**How substitutions in a nanobody change its predicted fit to a cyclin-like domain**

The surface in question is a patch on a small helical protein: a short, exposed loop and the helical faces on either side of it. The loop offers a lysine, a proline, backbone polar groups and a methionine. The helices add leucines, tyrosines and a few charged residues, so a binder meets greasy and polar ground side by side. The target is a cyclin-like domain-containing protein from a eukaryote, and the sequence shown may be one domain of it. The binder is a nanobody, a single antibody domain that makes contact mainly through three loops, CDR1 to CDR3.

Every structure and every binding outcome described here was computed; none was measured at the bench.

Target: MQKESRTVTLQNGKRRIQQLASQMNLNQHCVDTAFNFFKMAVSKQMTRGRKHTHVIAACLYLTCRAEKTPHMLLDFSDVLQVNVYTLGRTYLHLAKELCINLPDVGQ
Starting nanobody: QVQLQESGGGLVEAGGSLRLSCLGSGLISSIDAMGWFRQAPGKEREFVASINLSSGSTNYADSVKGRFTISRDNAKNTVYLQMSSLKPEDTAVYYCAGEGPRPLPVWGQGTQVTVSS

The predicted pose of the binder on its target:
Amino acid sequence: MQKESRTVTLQNGKRRIQQLASQMNLNQHCVDTAFNFFKMAVSKQMTRGRKHTHVIAACLYLTCRAEKTPHMLLDFSDVLQVNVYTLGRTYLHLAKELCINLPDVGQ
Amino acid sequence: QVQLQESGGGLVEAGGSLRLSCLGSGLISSIDAMGWFRQAPGKEREFVASINLSSGSTNYADSVKGRFTISRDNAKNTVYLQMSSLKPEDTAVYYCAGEGPRPLPVWGQGTQVTVSS
Repeated sequence: MQKESRTVTLQNGKRRIQQLASQMNLNQHCVDTAFNFFKMAVSKQMTRGRKHTHVIAACLYLTCRAEKTPHMLLDFSDVLQVNVYTLGRTYLHLAKELCINLPDVGQ
Repeated sequence: QVQLQESGGGLVEAGGSLRLSCLGSGLISSIDAMGWFRQAPGKEREFVASINLSSGSTNYADSVKGRFTISRDNAKNTVYLQMSSLKPEDTAVYYCAGEGPRPLPVWGQGTQVTVSS
């Protein structure tokens, strides 16, 4: 019997972020940053009614944009075999909910 | 609208070199990253290389590391793929793709690269 507790969701999310980051040649800093975004997304209930794989990809892609890596959404689409437009919509929703085009926080 | 046009493809002997170009036109300020992808007959498209246009950071597929170099000339709105030590398995149509903050991809029409033994 499986419960979707917050703790289980976060544990699975970290594992999946690590796996995808490894496939994308992303370092541990990117994993940690993406996991922080994932924790925020879970707190805003963005994983309810959505595939966690899509939210996880959006978190890593957001990290890539923030770190100015060369990774494109197309790269995530190919690795995950998920339609790039579906990932794009998930990413835009995530960015909106997390207020991602923010200037320096705490200035 | 952004438009991408590839050039520089052709026939080359194994071990040879070729430089592909991807010229951007239109609303190019909407593009943050560009990459090269390739598709051989009967196979799925695969990633080759990409570059972040702001940072200059690059990424390569394992199959081309050490042989291919992606670079940019922002003044000319052009991204290059320098290919060396070419092998017959590099034969494919090479596509340029671009991506911005509203991350719908833009594709070029492709350029054929054929490597003969």

Residues are numbered sequentially along each chain, not by an antibody scheme. In the starting model, CDR2 lies along the target's loop from K68 to P70. S50 and N52 hydrogen-bond to the backbone of P70 and T69, and S55 to that of K68. From CDR3, E99 reaches the target's Y61 and the backbone of L73, while P103, L104 and P105 cover the helices around Y85 and Y91. In CDR1, D32 forms a salt bridge with the target's R65. The framework residues F37 and W107 pack against the target's L74. Each design below is compared with the parent, the best design up to that point.

1. The first design combines S55E in CDR2 with L104I in CDR3, and its predicted binding is about level with the parent's. S55 hydrogen-bonds to the backbone of the target's K68; E55 packs against K68 instead, while the neighboring S57 picks up a hydrogen bond to that backbone. I104 still packs on the target's Y85, as expected from two greasy side chains of equal size. The parent stays as it was.

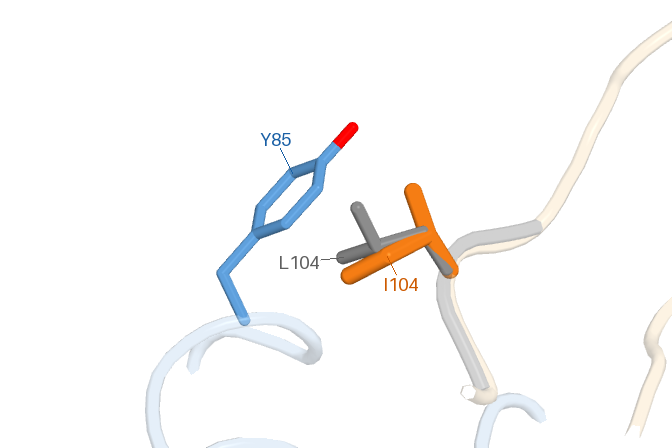
Close-up of L104I, with the old side chain in gray, the new one in orange and the target's Y85 in blue. These views use one predicted model apiece and draw its polar contacts as dashes; some don't hold up in repeat predictions, and the text doesn't count them.

2. This design carries E99Y, in CDR3, and it is predicted to bind far worse than the parent. E99 hydrogen-bonds to the target's Y61 and to the backbone of L73, and packs on Y61, M72 and L73. The model cannot settle on a position for Y99. A likely reason is that a bulky, uncharged ring cannot stand in for a compact acid here. The substitution is dropped.

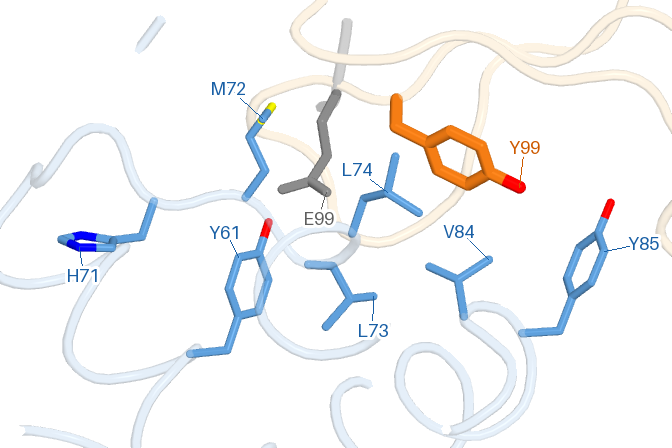
Close-up of E99Y, with the target's Y61, M72 and L73 among the residues drawn.

3. Here S54D and T58S, both in CDR2, come together, and the modelled interaction gets stronger. S54 only brushes the target's K68, whereas D54 forms a salt bridge with it, a natural pairing of opposite charges. Residue 58 makes slight contact with P70 both before and after. The new salt bridge is the visible difference, though the two substitutions were not tested apart. This design becomes the parent.

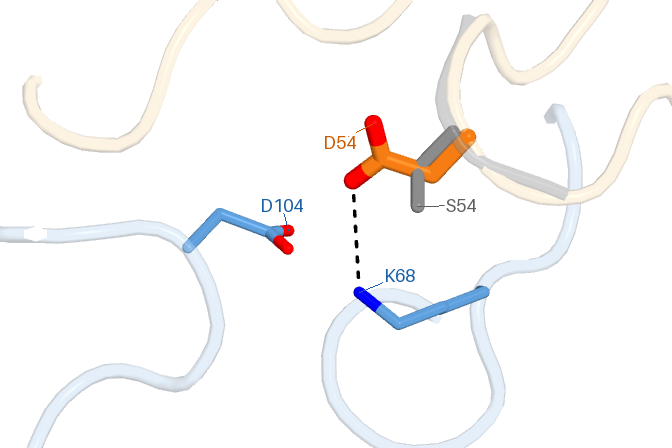
Close-up of S54D, with the target's K68 and D104 drawn.

4. N59L in CDR2 joins G100M in CDR3, and the pair is predicted to bind about as well as the parent. N59 packs on the target's P70; L59 covers P70 and H71. G100 gives up a hydrogen bond from its own backbone to R65, and M100 merely grazes that residue. F37 also gains contact with M72. Added greasy contact may offset the lost hydrogen bond. The parent is kept.

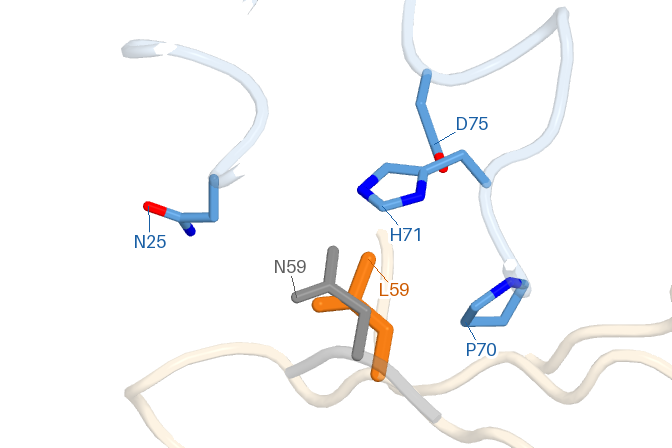
Close-up of N59L, with the target's P70, H71 and D75 among the residues drawn.

5. With A33M in CDR1 and P105S in CDR3, the predicted binding does not move appreciably. A33 hardly meets the target, while M33 packs on R65, P70, H71 and M72. On the other side, P105 packs on L74 and V84, but the small, polar S105 scarcely reaches L74. The salt bridge from R45 to the target's D78 also goes, as does P103's packing on Y61. The gains and losses plausibly cancel, and the parent remains.

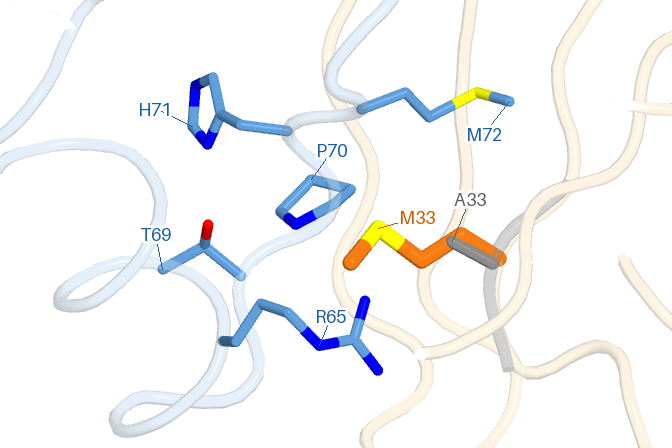
Close-up of A33M, with the target's R65, P70, H71 and M72 among the residues drawn.

6. N59S, in CDR2, is tested alone, and its computed binding matches the parent's. Both the asparagine and the shorter serine pack on the target's P70, and neither makes a hydrogen bond there. With the same contact on each side, a level result is unsurprising. The parent does not change.

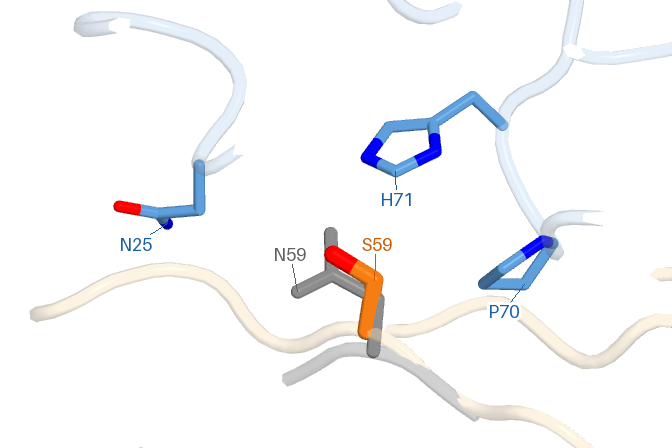
Close-up of N59S, with the target's N25, P70 and H71 drawn.

7. Two CDR2 substitutions, S55G and S57R, make up this design, which scores below the parent in predicted binding. S55 hydrogen-bonds to the backbone of the target's K68; G55 has no side chain to do so and keeps no steady contact. S57 only skims K68 and P70, while R57 packs on T69. The lost hydrogen bond is one plausible cause, but the arginine's share is unknown. Neither change is carried forward.

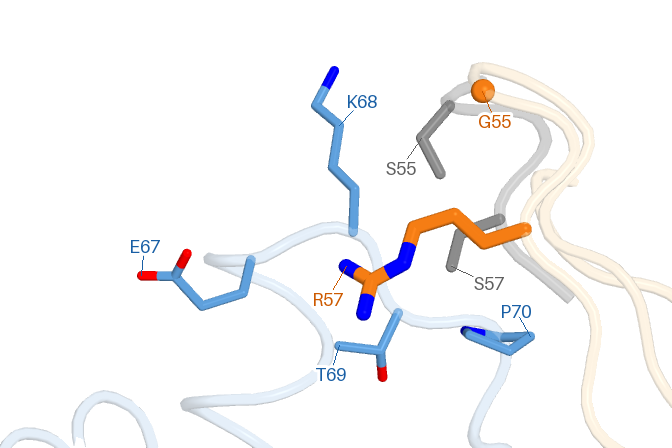
Close-up of S55G and S57R, with the target's E67, K68, T69 and P70 drawn.

8. N52Y and D54Q, again in CDR2, are predicted to impair binding severely. N52 packs on K68, T69 and P70 and hydrogen-bonds to the backbone of T69; Y52 keeps only the packing on K68 and P70. D54 has its salt bridge with K68, whereas Q54, which carries no charge, finds no steady partner. S55 loses its hydrogen bond as well. The loss of polar and charged contacts fits the outcome, without showing which substitution matters more. The parent stands.

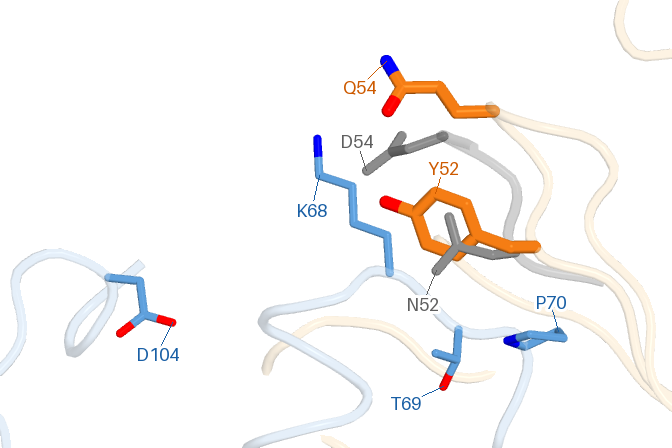
Close-up of N52Y and D54Q, with the target's K68, T69, P70 and D104 drawn.

9. N52L comes by itself, and the prediction places it roughly even with the parent. L52 packs on the target's K68, T69 and P70 just as N52 does, but cannot hydrogen-bond to the backbone of T69. The D54 salt bridge and the S55 hydrogen bond to K68 also vanish from the model, while S50 gains packing on M72. Retained greasy contact may help, yet the contacts alone do not explain why so many losses cost so little. The parent is retained.

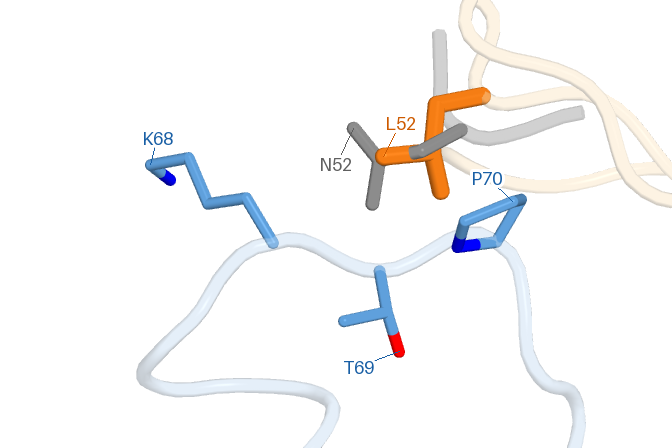
Close-up of N52L, with the target's K68, T69 and P70 drawn.

10. D32S, in CDR1, leaves the predicted binding essentially unchanged. D32 forms a salt bridge with the target's R65; the uncharged S32 barely meets it. That bridge therefore seems to add little overall, perhaps because both charges are also well served by water. The parent is not replaced.

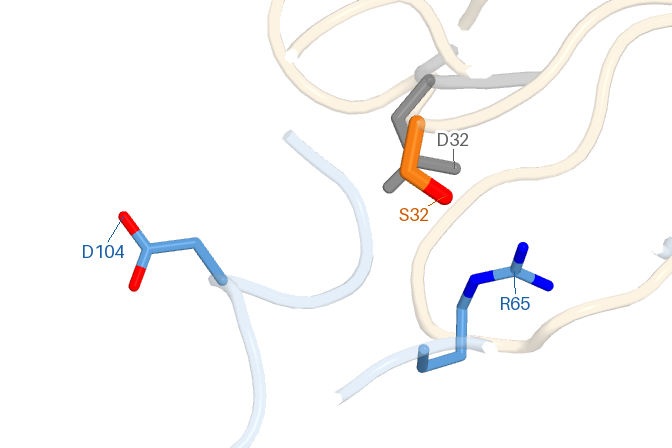
Close-up of D32S, with the target's R65 and D104 drawn.

11. S50Y in CDR2 and P101V in CDR3 together give a design predicted to bind far worse. S50 sits against the target's P70 and hydrogen-bonds to its backbone, and P101 packs on the target's V105. Neither Y50 nor V101 is placed with any confidence. A large ring where a small serine fits is a plausible source of trouble, but the pair was not separated. Both are discarded.

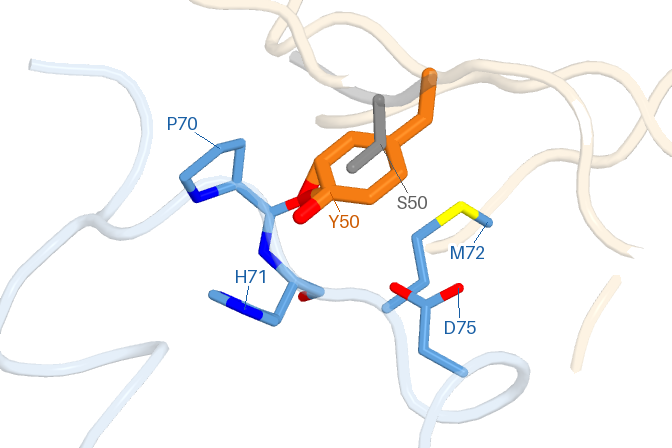
Close-up of S50Y, with the target's P70, H71, M72 and D75 drawn.

12. This design pairs D54L in CDR2 with A97L in CDR3, and the modelled interaction becomes much weaker. D54's salt bridge with K68 gives way to packing by L54 on the same lysine. A97 barely contacts the target, while L97 packs on M72 and L74; A33 gains contact with M72, and P105 loses L74. Losing the charge pair may hurt, but with greasy contact rising, the contacts do not fully account for so large a drop. The parent holds.

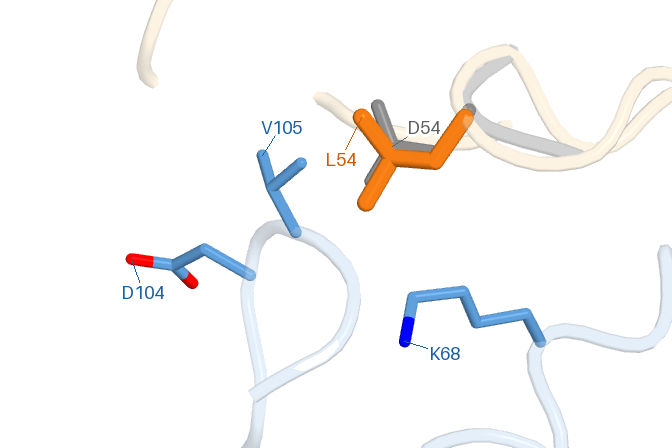
Close-up of D54L, with the target's K68, D104 and V105 drawn.

13. N59Q, in CDR2, is the only substitution here, and it brings a predicted gain in binding. N59 packs on the target's P70. Q59 keeps that contact and adds hydrogen bonds to H71 and D75, while N52 loses its packing on P70. Glutamine has the same amide group as asparagine on a longer side chain, which probably lets it reach these partners. This design is the new parent.

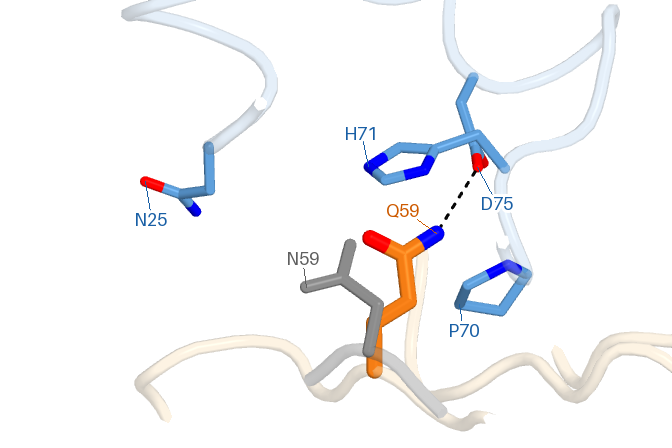
Close-up of N59Q, with the target's N25, P70, H71 and D75 drawn.

14. A33P in CDR1 and E99D in CDR3 arrive together, and the design is predicted to improve on the parent. A33 hardly meets the target, while P33 packs on P70 and M72. D99 keeps the hydrogen bonds to Y61 and the backbone of L73, with less packing than E99. F37 and S50 gain contact with M72, but D32 and the backbone of G100 lose their links to R65. Added nonpolar contact with an acid retained at 99 fits the result, though credit cannot be divided. This design takes over as the parent.

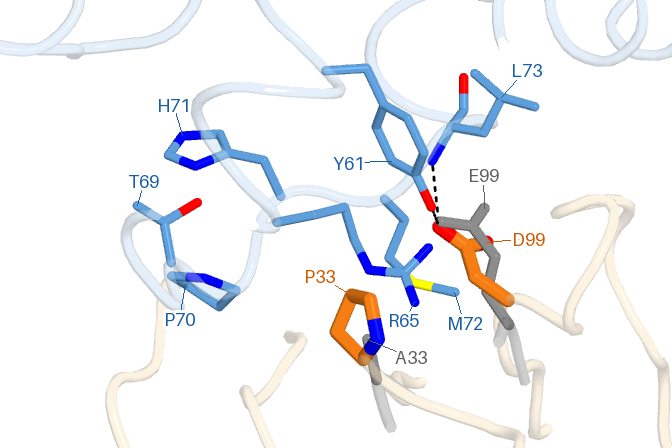
Close-up of A33P and E99D, with the target's Y61, P70, M72 and L73 among the residues drawn.

15. P33H in CDR1 and R102W in CDR3 are combined, and predicted binding falls far below the parent's. H33 still packs on P70 and M72 and even hydrogen-bonds to the backbone of T69. W102 keeps R102's contact with the target's L92 and adds V105, and the links from D32 and G100 to R65 return. On contacts alone this should look favorable, so they do not explain the loss. The parent is unchanged.

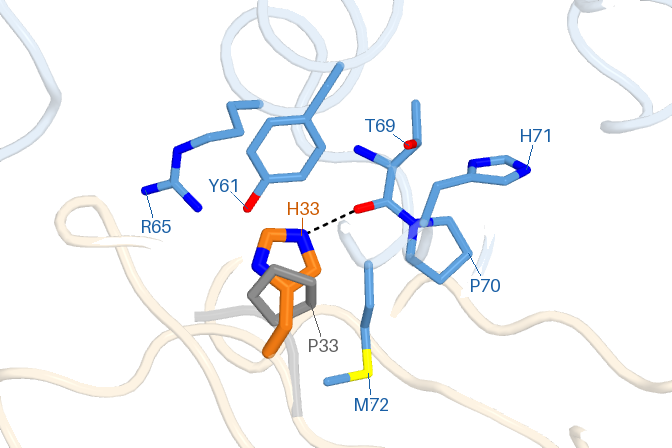
Close-up of P33H, with the target's T69, P70 and M72 among the residues drawn.

16. P103V and P105A, both in CDR3, give a design with weaker modelled binding. P103 packs on the target's Y61, L73 and Y91; V103 keeps L73, gains G88 and loses both tyrosines. P105 packs on L74 and V84, whereas A105 only grazes L74. Reduced nonpolar cover over the helices is a reasonable explanation for the pair. The two prolines stay.

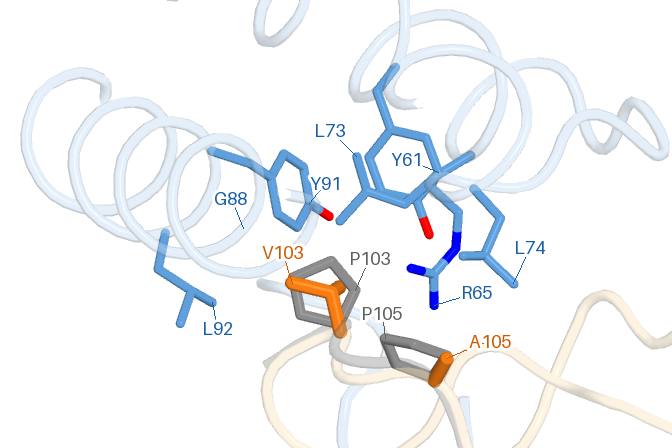
Close-up of P103V and P105A, with the target's Y61, L73, L74, G88 and Y91 among the residues drawn.

17. S57N and S58D, neighbors in CDR2, produce no real change in predicted binding. S57 touches K68 and P70 only lightly, while N57 hydrogen-bonds to the backbone of K68. Residue 58 remains at the margin of P70 in either form, and P33 gains contact with R65. The extra contacts seem to be worth little, perhaps because this edge is open to water. The parent goes on as before.

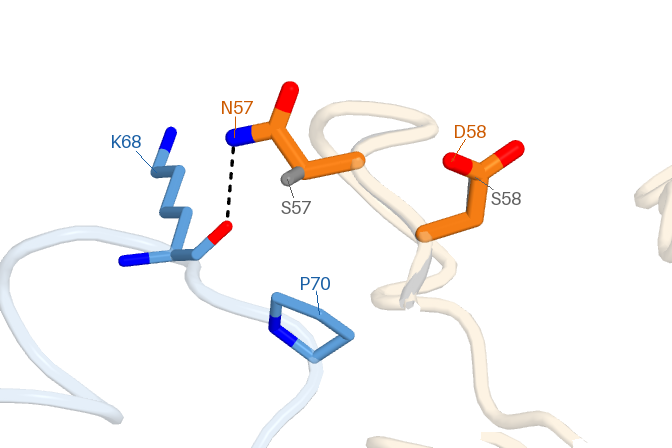
Close-up of S57N and S58D, with the target's K68 and P70 drawn.

18. P105L, in CDR3, is examined alone, and the computed binding stays close to the parent's. P105 packs on L74 and V84; L105 holds on to L74 only. Nearby, L104 gains G88 and L92, while P103 loses Y61 and Y91. One nonpolar side chain replaces another, and the shifts in packing appear to balance. The parent is left in place.

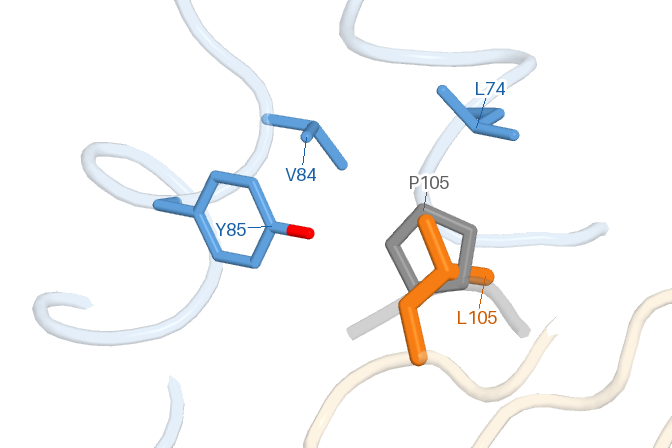
Close-up of P105L, with the target's L74, V84 and Y85 drawn.

19. D99P, in CDR3, is also a lone substitution, and it is predicted to weaken binding drastically. D99 hydrogen-bonds to the target's Y61 and to the backbone of L73, and packs on M72. P99 has no confident placement in the model. Its side chain has no polar group to replace those hydrogen bonds, which probably accounts for much of the loss. The parent survives.

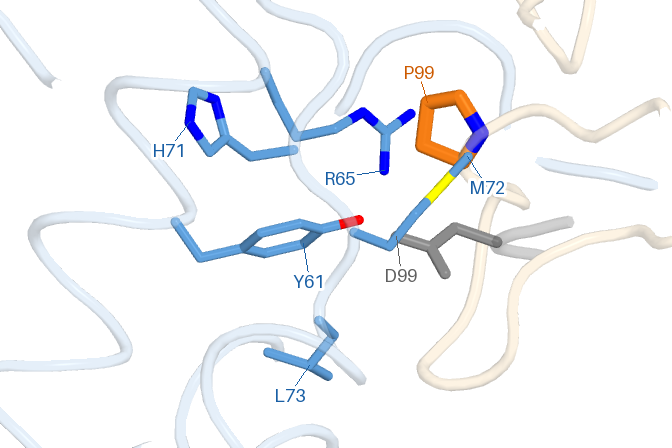
Close-up of D99P, with the target's Y61, M72 and L73 among the residues drawn.

The best design is therefore the one from paragraph 14. It differs from the starting nanobody by A33P, S54D, T58S, N59Q and E99D, and its predicted binding is far better than the start's.

Final nanobody: QVQLQESGGGLVEAGGSLRLSCLGSGLISSIDPMGWFRQAPGKEREFVASINLDSGSSQYADSVKGRFTISRDNAKNTVYLQMSSLKPEDTAVYYCAGDGPRPLPVWGQGTQVTVSS

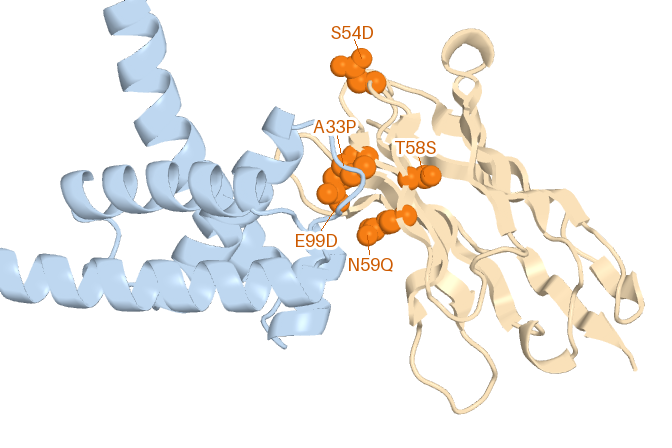
The whole final complex, with the target in pale blue, the binder in pale orange and the side chains that differ from the start as orange spheres.

What does this target want from a binder? The clearest demand is at position 99, where the predictions favor a compact acid that can hydrogen-bond to the target's Y61 and the backbone of L73. Glutamate and aspartate both appear in successful parents, while tyrosine and proline, each tested alone, are strongly disfavored.

Along the target's loop, position 59 favors a polar side chain long enough to reach H71 and D75. Glutamine does this; asparagine, serine and leucine do not, though leucine was tested only in a pair. Near K68, an acid at 54 looks helpful, and both designs that removed it fared far worse. Each also carried a second substitution, however, and N52L lost the same salt bridge without a predicted penalty. Position 50 probably needs to stay small, and S55 is a sensible choice for the backbone of K68, but the evidence at both comes from pairs.

Around P70 and M72, proline at 33 appears favorable, again with its share unproven. Over the helices, nonpolar cover matters: P103 meets Y61, L73 and Y91, while 104 accepts leucine or isoleucine against Y85. Position 105 is more forgiving, since leucine costs nothing on its own. F37 and W107 pack on L74 throughout this account's start and final models, but were never varied.

The predictions advise against bulky or rigid replacements at 99, and against trading away several polar contacts along the loop at once. They also advise caution in counting contacts: the salt bridge from D32 to R65 proves dispensable, and some designs that gain contacts are still predicted to bind far worse.